The starting design is a 92-residue minibinder that lays a four-stranded sheet against the strands and loops of a polyketide cyclase from unclassified Alphaproteobacteria.

Starting design: MRYVLQLQNNGERRFSVFAYIRKDDDGEYKLRTFIVETDSSGRIVRQKPTVRSLSSAEAESVEAKLRSLSGSEPAVVDAEDPDDVLEFLLSR

Target, possibly one domain of the protein: MLSLAPLPASAAEWSTILLEKVVNRTPDQTWAKIGPYCAIAQWLKVTCAITAGNQVSAGTNRLLNGNNNEVMVASTPWSYTYAQQASPIFYHGTLAVEPMDRGRQTKIVYTLFYDIEPLKTKDKRQADRDRRTRRFSEALDNMKALAESD

The predicted pose of the binder on its target:
Amino acid sequence: MLSLAPLPASAAEWSTILLEKVVNRTPDQTWAKIGPYCAIAQWLKVTCAITAGNQVSAGTNRLLNGNNNEVMVASTPWSYTYAQQASPIFYHGTLAVEPMDRGRQTKIVYTLFYDIEPLKTKDKRQADRDRRTRRFSEALDNMKALAESD
Amino acid sequence: MRYVLQLQNNGERRFSVFAYIRKDDDGEYKLRTFIVETDSSGRIVRQKPTVRSLSSAEAESVEAKLRSLSGSEPAVVDAEDPDDVLEFLLSR
């Protein structure tokens, strides 16, 4: 009975995943395709329904796959931040766009944050991180394809 | 309970805060926040997740403050960054 796990007393153990993708469209064109709150259905391949709020401001809720509710925490003209309402890992994310090449191109920036304390082992932490990285890397590929479609 | 707050300083900074307090498996109350700092042009300057342990008395005090600040109008705070916002939430 040896305690080999790090002590959970570390209050600031967050995992952060930062993903970026360049899109050959303007920020407004890109955001029009990927930024609506239920556009996630297209680029993450889930079902999505707005269950509360006005779709554009903090407090708006989306229900993914009938069982995963995400509340919008913050919104700017070219970004939003959401949090999973019942997440044991306090999961939240920010999807944003930034101009590139004098506004002729866009950089999509997707940042994921979560508390690793509930993932009690090193293996679970690594597996969760790898799974999220792969899934959201694919999402960025889909966002690029969506934004560049006519 | 979960809280979404909009705060601003007297300058050009705004802070959107997602917060809740829960008693974790270790028996301690924890304040969890996610703070998004934006400038006057709407650009995200900083995003900061925090976890802070609270006594029972602190948890009660912080939750009362979160309830009072929850609303449509941004509260004005003396804060230059997310750490200042957290200290504001923890203060009496």
């Amino acid at each position: 009975m040896l305690s080999l796990a790090p002590l959970p007393a570390s209050a600031a153990e967050w995992s952060t995943i930062l993903l970026e993708k360049v899109v050959n469209r303007t920020p407004d064109q890109t955001w029009a395709k990927i930024g609506p709150y239920c556009a996630i259905a297209q680029w993450l391949k889930v079902t999505c329904a707005i269950t509360a709020g006005n779709q554009v401001s903090a407090g708006t809720n989306r229900l993914l796959n009938g069982n995963n509710n995400e509340v919008m925490v913050a919104s700017t003209p070219w970004s939003y931040t959401y949090a999973q309402q019942a997440s044991p890992i306090f999961y939240h994310g920010t999807l944003a766009v930034e101009p590139m090449d004098r506004g002729r191109q866009t950089k999509i920036v997707y940042t994921l944050f979560y508390d690793i304390e509930p993932l009690k082992t090193k293996d679970k932490r690594q597996a969760d991180r790898d799974r999220r990285t792969r899934r959201f890397s694919e999402a960025l590929d889909n966002m690029k394809a969506l934004a560049e479609s006519d | 309970m979960r809280y979404v707050l909009q705060l601003q300083n007297n300058g050009e900074r705004r802070f959107s805060v997602f917060a809740y307090i829960r008693k974790d498996d270790d028996g301690e109350y924890k304040l969890r926040t996610f703070i998004v700092e934006t400038d006057s042009s709407g650009r995200i300057v900083r995003q900061k997740p925090t976890v802070r342990s609270l006594s029972s008395a602190e948890a009660e005090s912080v939750e009362a403050k979160l309830r009072s600040l929850s609303g449509s109008e941004p509260a004005v705070v003396d804060a230059e960054d997310p750490d200042d916002v957290l200290e504001f939430l923890l203060s009496r």

Binder F18 and F34 cover a largely nonpolar patch that includes target V71, V73, F90 and F113. Around them, binder R32 forms a salt bridge with target D115, and binder Q47 hydrogen-bonds to target T94. Nothing here is measured; every structure and outcome is computed.

Each trial modifies the parent sequence, the best design so far.

What does V36L do in the binder's third strand?

Prediction: Computed binding goes down. Valine rests against target A74 and T81, whereas leucine only grazes them. Shape seems to matter more here than added hydrophobic bulk.

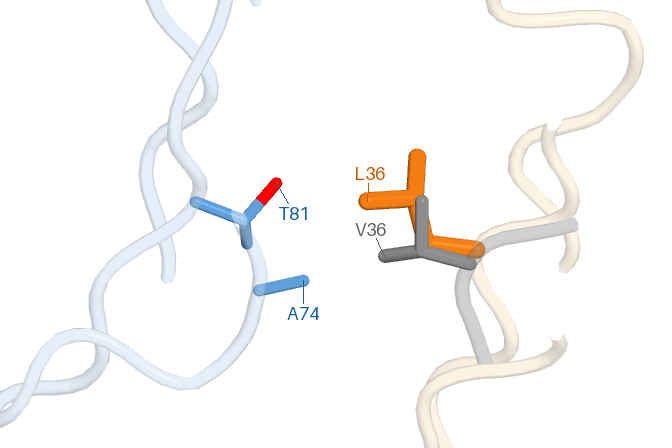
V36L is shown with the old side chain in gray, the new one in orange, and target A74 and T81 in blue. The close-ups each come from a single predicted structure, whose polar contacts are dashed; only those that persist from model to model count as bonds in the text.

How does V51R fare in the fourth strand?

Prediction: Predicted affinity increases, and R51 joins the parent sequence. Valine touches target W14; arginine instead forms salt bridges with target D115 and E117, an acidic pair that plausibly suits its positive charge. Binder R32 also gains a hydrogen bond to the backbone of target P88.

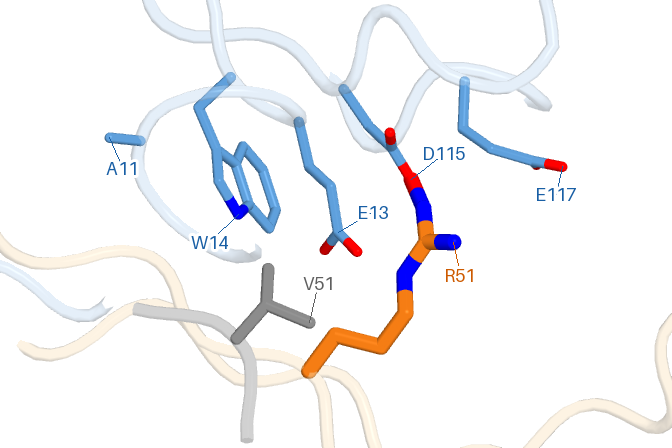
V51R is shown with target W14, D115 and E117.

What if Q6P in the first strand accompanies Q47F in the fourth?

Prediction: The pair is expected to reduce affinity sharply. Proline loses glutamine's hydrogen bond to the backbone of target V73, phenylalanine loses the one to target T94, and the binder moves. Proline also tends to disrupt strands, but this trial cannot apportion the blame.

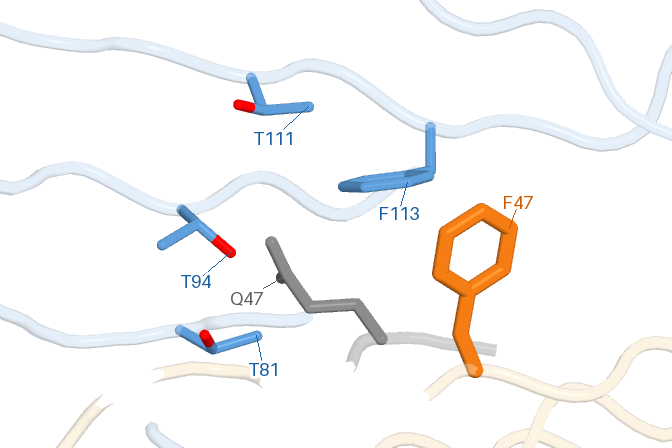
Q47F is shown with target T94 and F113.

What follows from T38H in the third strand?

Prediction: Computed binding drops steeply. Threonine skims target T76, while histidine presses against target A74. The binder repositions and its V36 loses target A74 and T81, suggesting that the ring displaces a useful neighbor.

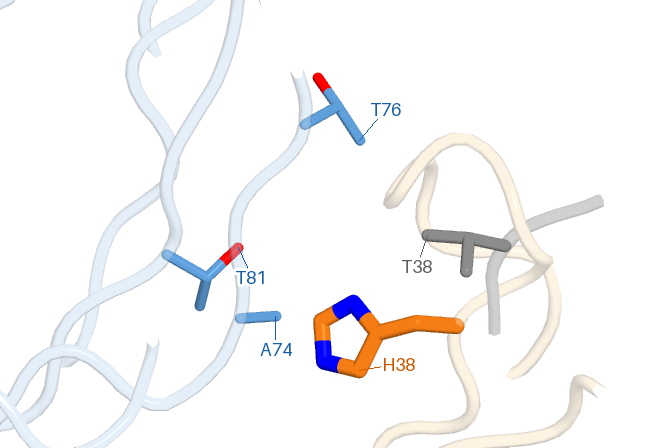
T38H is shown with target A74, T76 and T81.

How about E12G in the second strand?

Prediction: This replacement is predicted to be helpful and is carried forward. Neither residue keeps a stable contact with the target, and binder R32 loses its hydrogen bond to target P88. The contacts do not explain the gain.

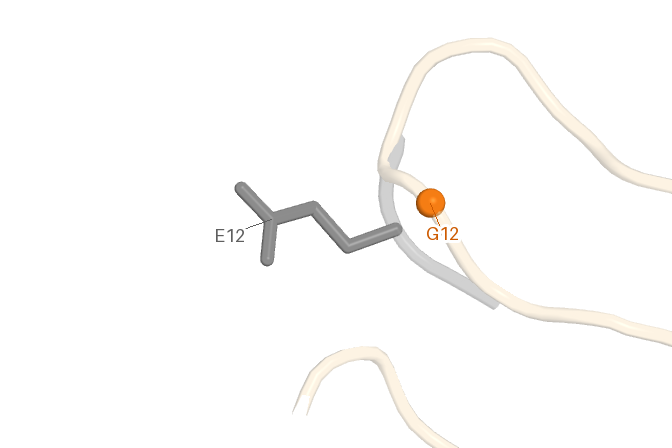
E12G is shown with no target residue near enough to draw.

What happens with Q47R in the fourth strand?

Prediction: It is predicted to impair binding severely. Arginine retains the hydrogen bond to target T94 and the contact with target F113, but binder R2, V4 and F34 each lose an interaction. Accommodating the longer, charged side chain may disturb the wider interface.

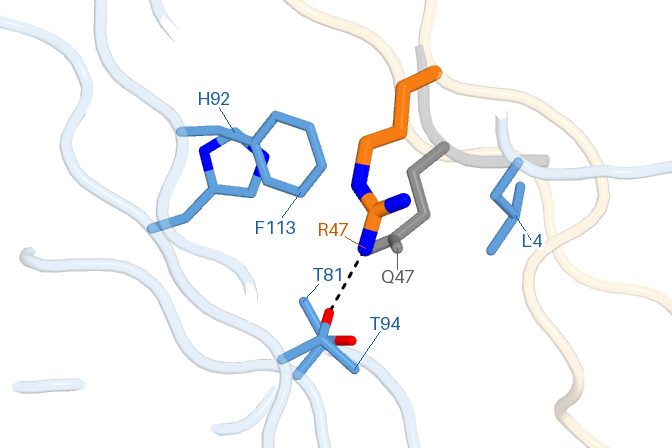
Q47R is shown with target H92, T94 and F113.

What comes of S16T in the second strand?

Prediction: Predicted affinity decreases greatly. Serine fits against target V73 and A74, but threonine keeps only V73. The binder settles differently and its F18 loses target V71, so the extra methyl group may fit poorly.

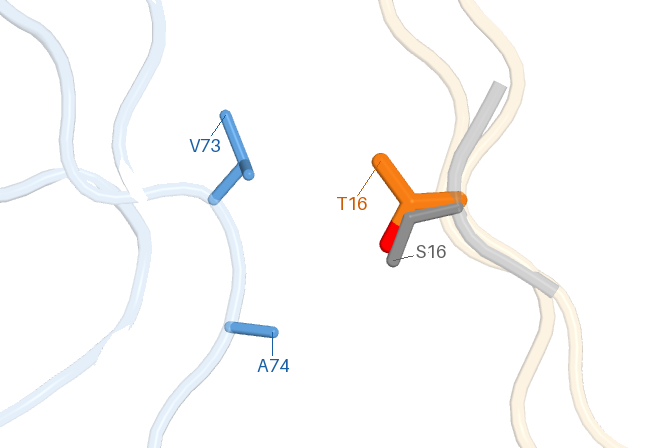
S16T is shown with target V73 and A74, the old binder overlaid on the new pose.

Where does I44V, in a binder loop, lead?

Prediction: Computed binding goes far down. Isoleucine brushes target T76, S79, T81 and T94, while the shorter valine reaches only T94. Binder V4, F18 and F34 also lose contacts, hinting that this lightly touching residue helps seat the sheet.

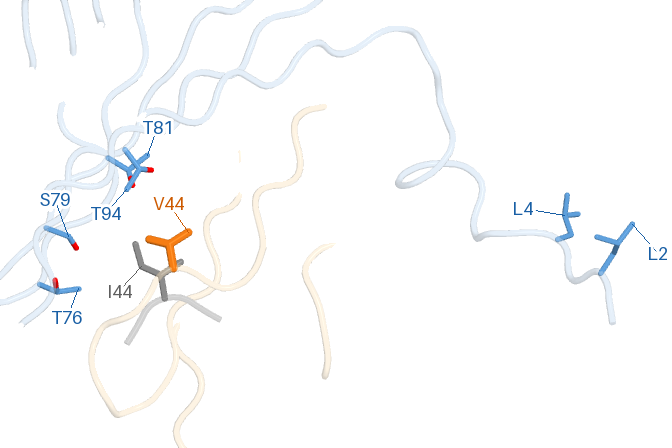
I44V is shown with target T76, S79, T81 and T94.

And Q47M, back in the fourth strand?

Prediction: Methionine is predicted to be very harmful. It lies against target T94 and F113 but lacks glutamine's hydrogen bond. Since arginine keeps that bond and also fares badly, the site probably favors both the size and the neutral amide of glutamine.

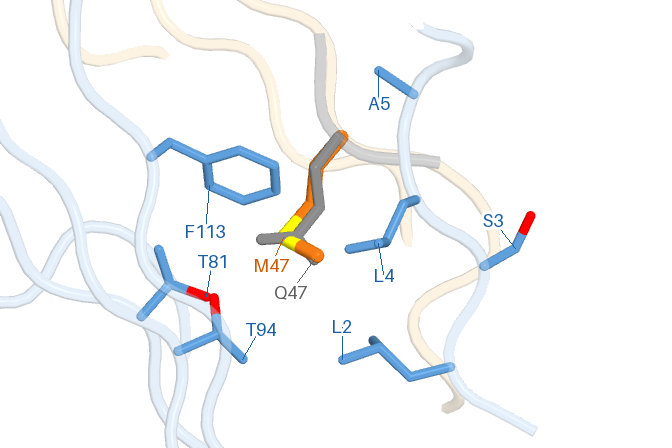
Q47M is shown with target T81, T94 and F113.

What is the effect of R14G in the second strand?

Prediction: A large loss of affinity is expected. Arginine's faint contacts with target S75 and T76 disappear, which hardly explains so much. Glycine may also loosen the strand at this position.

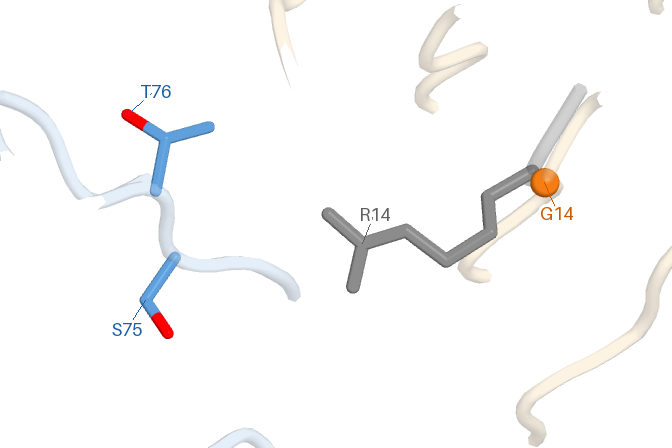
R14G is shown with target S75 and T76.

How do R32Y and R51E, in the third and fourth strands, act together?

Prediction: They are predicted to impair binding greatly. The binder can no longer be placed reliably, so its new contacts are unknown. Both arginines pair with target D115 in the parent sequence; removing them while adding an acid may create repulsion, though neither replacement is tested alone.

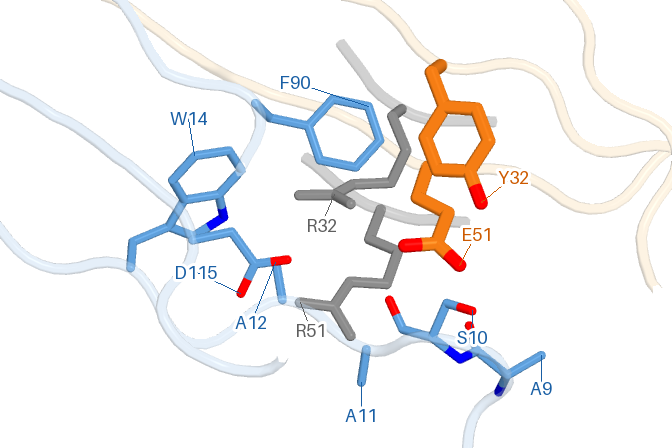
R32Y and R51E are shown with target W14, F90 and D115.

What does I44K bring to the loop?

Prediction: Predicted affinity falls steeply. Lysine still lightly meets target T76, T81 and T94, but loses S79, and the binder changes position. Taken with the valine trial, this suggests that both isoleucine's reach and its nonpolar character matter.

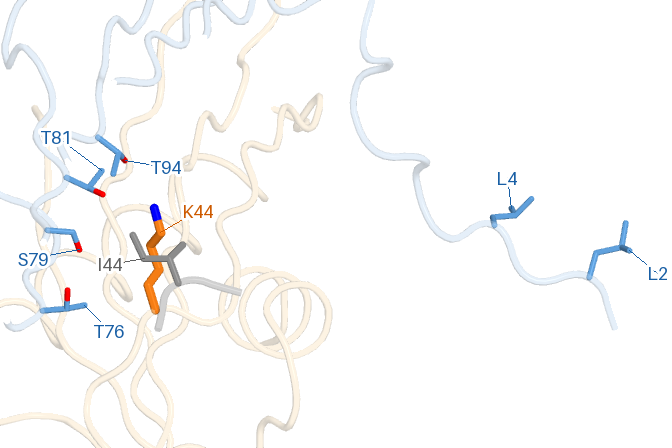
I44K is shown with target T76, S79, T81 and T94.

How does the second strand respond to S16A?

Prediction: The replacement is expected to reduce affinity substantially. Alanine, like threonine, keeps target V73 but loses A74. As the binder moves, its V36 loses contact and its Q47 no longer hydrogen-bonds to target T94. Serine's combination of small size and a hydroxyl appears important.

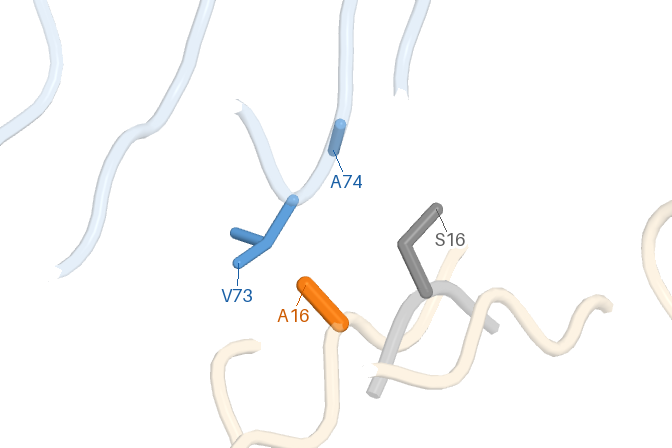
S16A is shown with target V73 and A74.

What about Y20E in the second strand with V76A in a loop?

Prediction: Together they are predicted to improve binding, and both enter the parent sequence. Glutamate touches target F90 as tyrosine does, while binder position 76 has no lasting target contact either way. Binder R2 gains hydrogen bonds to the backbone of target Q84 and S87, which may explain the benefit, but neither replacement can be credited alone.

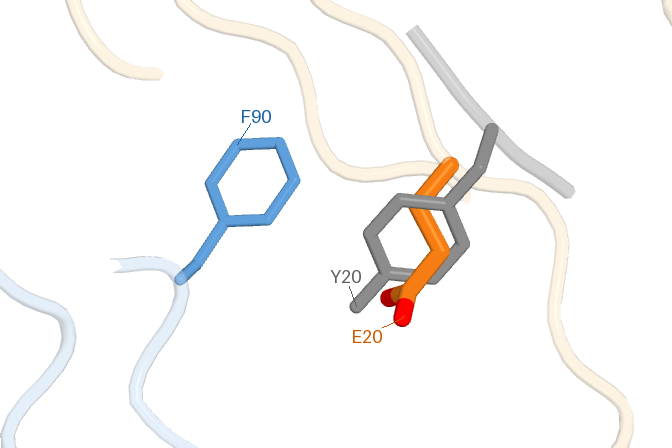
Y20E is shown with target F90.

What does R51N change in the fourth strand?

Prediction: It is predicted to be harmless, with no clear gain, so the parent sequence keeps arginine. Asparagine gives up the salt bridges to target D115 and E117 and touches target A12, while binder R2 gains contact with target F90. Those bridges therefore seem dispensable, and may not be the whole reason arginine outperforms valine.

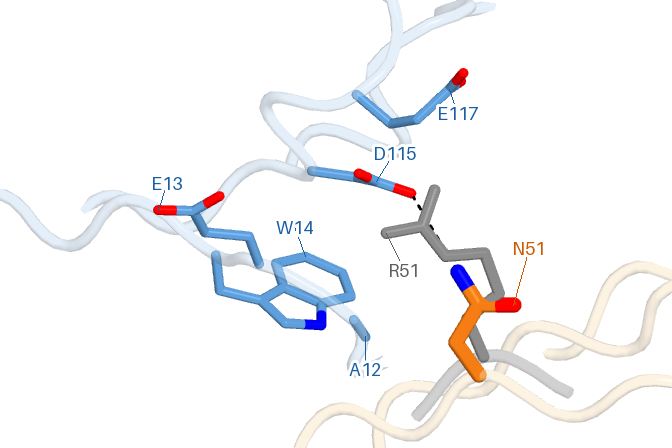
R51N is shown with target A12, D115 and E117.

How does A19S play out in the second strand?

Prediction: Computed binding is essentially unchanged, and alanine stays. Both residues make only glancing contact with target F90, so the added hydroxyl probably has little to engage.

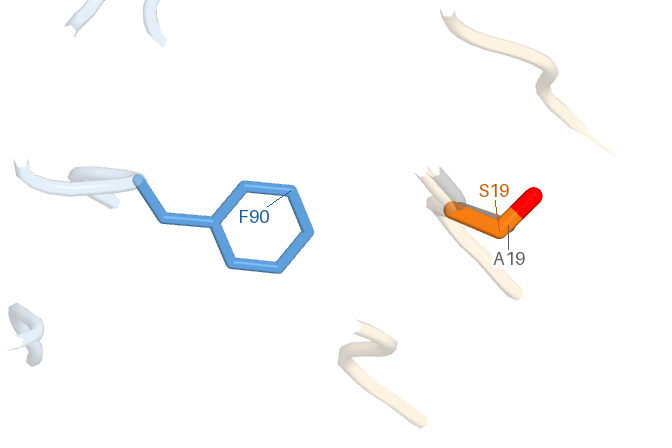
A19S is shown with target F90.

The best design overall carries E12G, Y20E, V51R and V76A. Its predicted binding is far better than the starting design's, and its interface is modelled with confidence.

Final design: MRYVLQLQNNGGRRFSVFAEIRKDDDGEYKLRTFIVETDSSGRIVRQKPTRRSLSSAEAESVEAKLRSLSGSEPAAVDAEDPDDVLEFLLSR

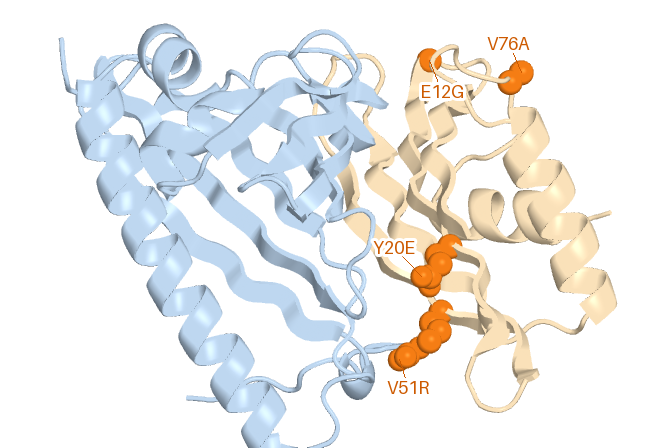
The final complex is shown with the target in pale blue, the binder in pale orange, and side chains that differ from the start as orange spheres.

Against this target, the predictions favor a nonpolar binder center: aromatic F18 and F34, with compact V36 against target A74 and T81, flanked by binder V4 and P49. Around it they favor binder R2 and Q6 bonding to the target backbone, a small serine at 16, and glutamine at 47 reaching target T94. Near target D115 and E117, they favor keeping binder R32, with arginine or asparagine at 51.

Binder I44 and R14 are worth preserving despite their light contacts. The predictions argue against extra bulk at 36 or 38, against even modest replacements at 16, 44 or 47, and against stripping both arginines from the acidic patch while adding a negative charge.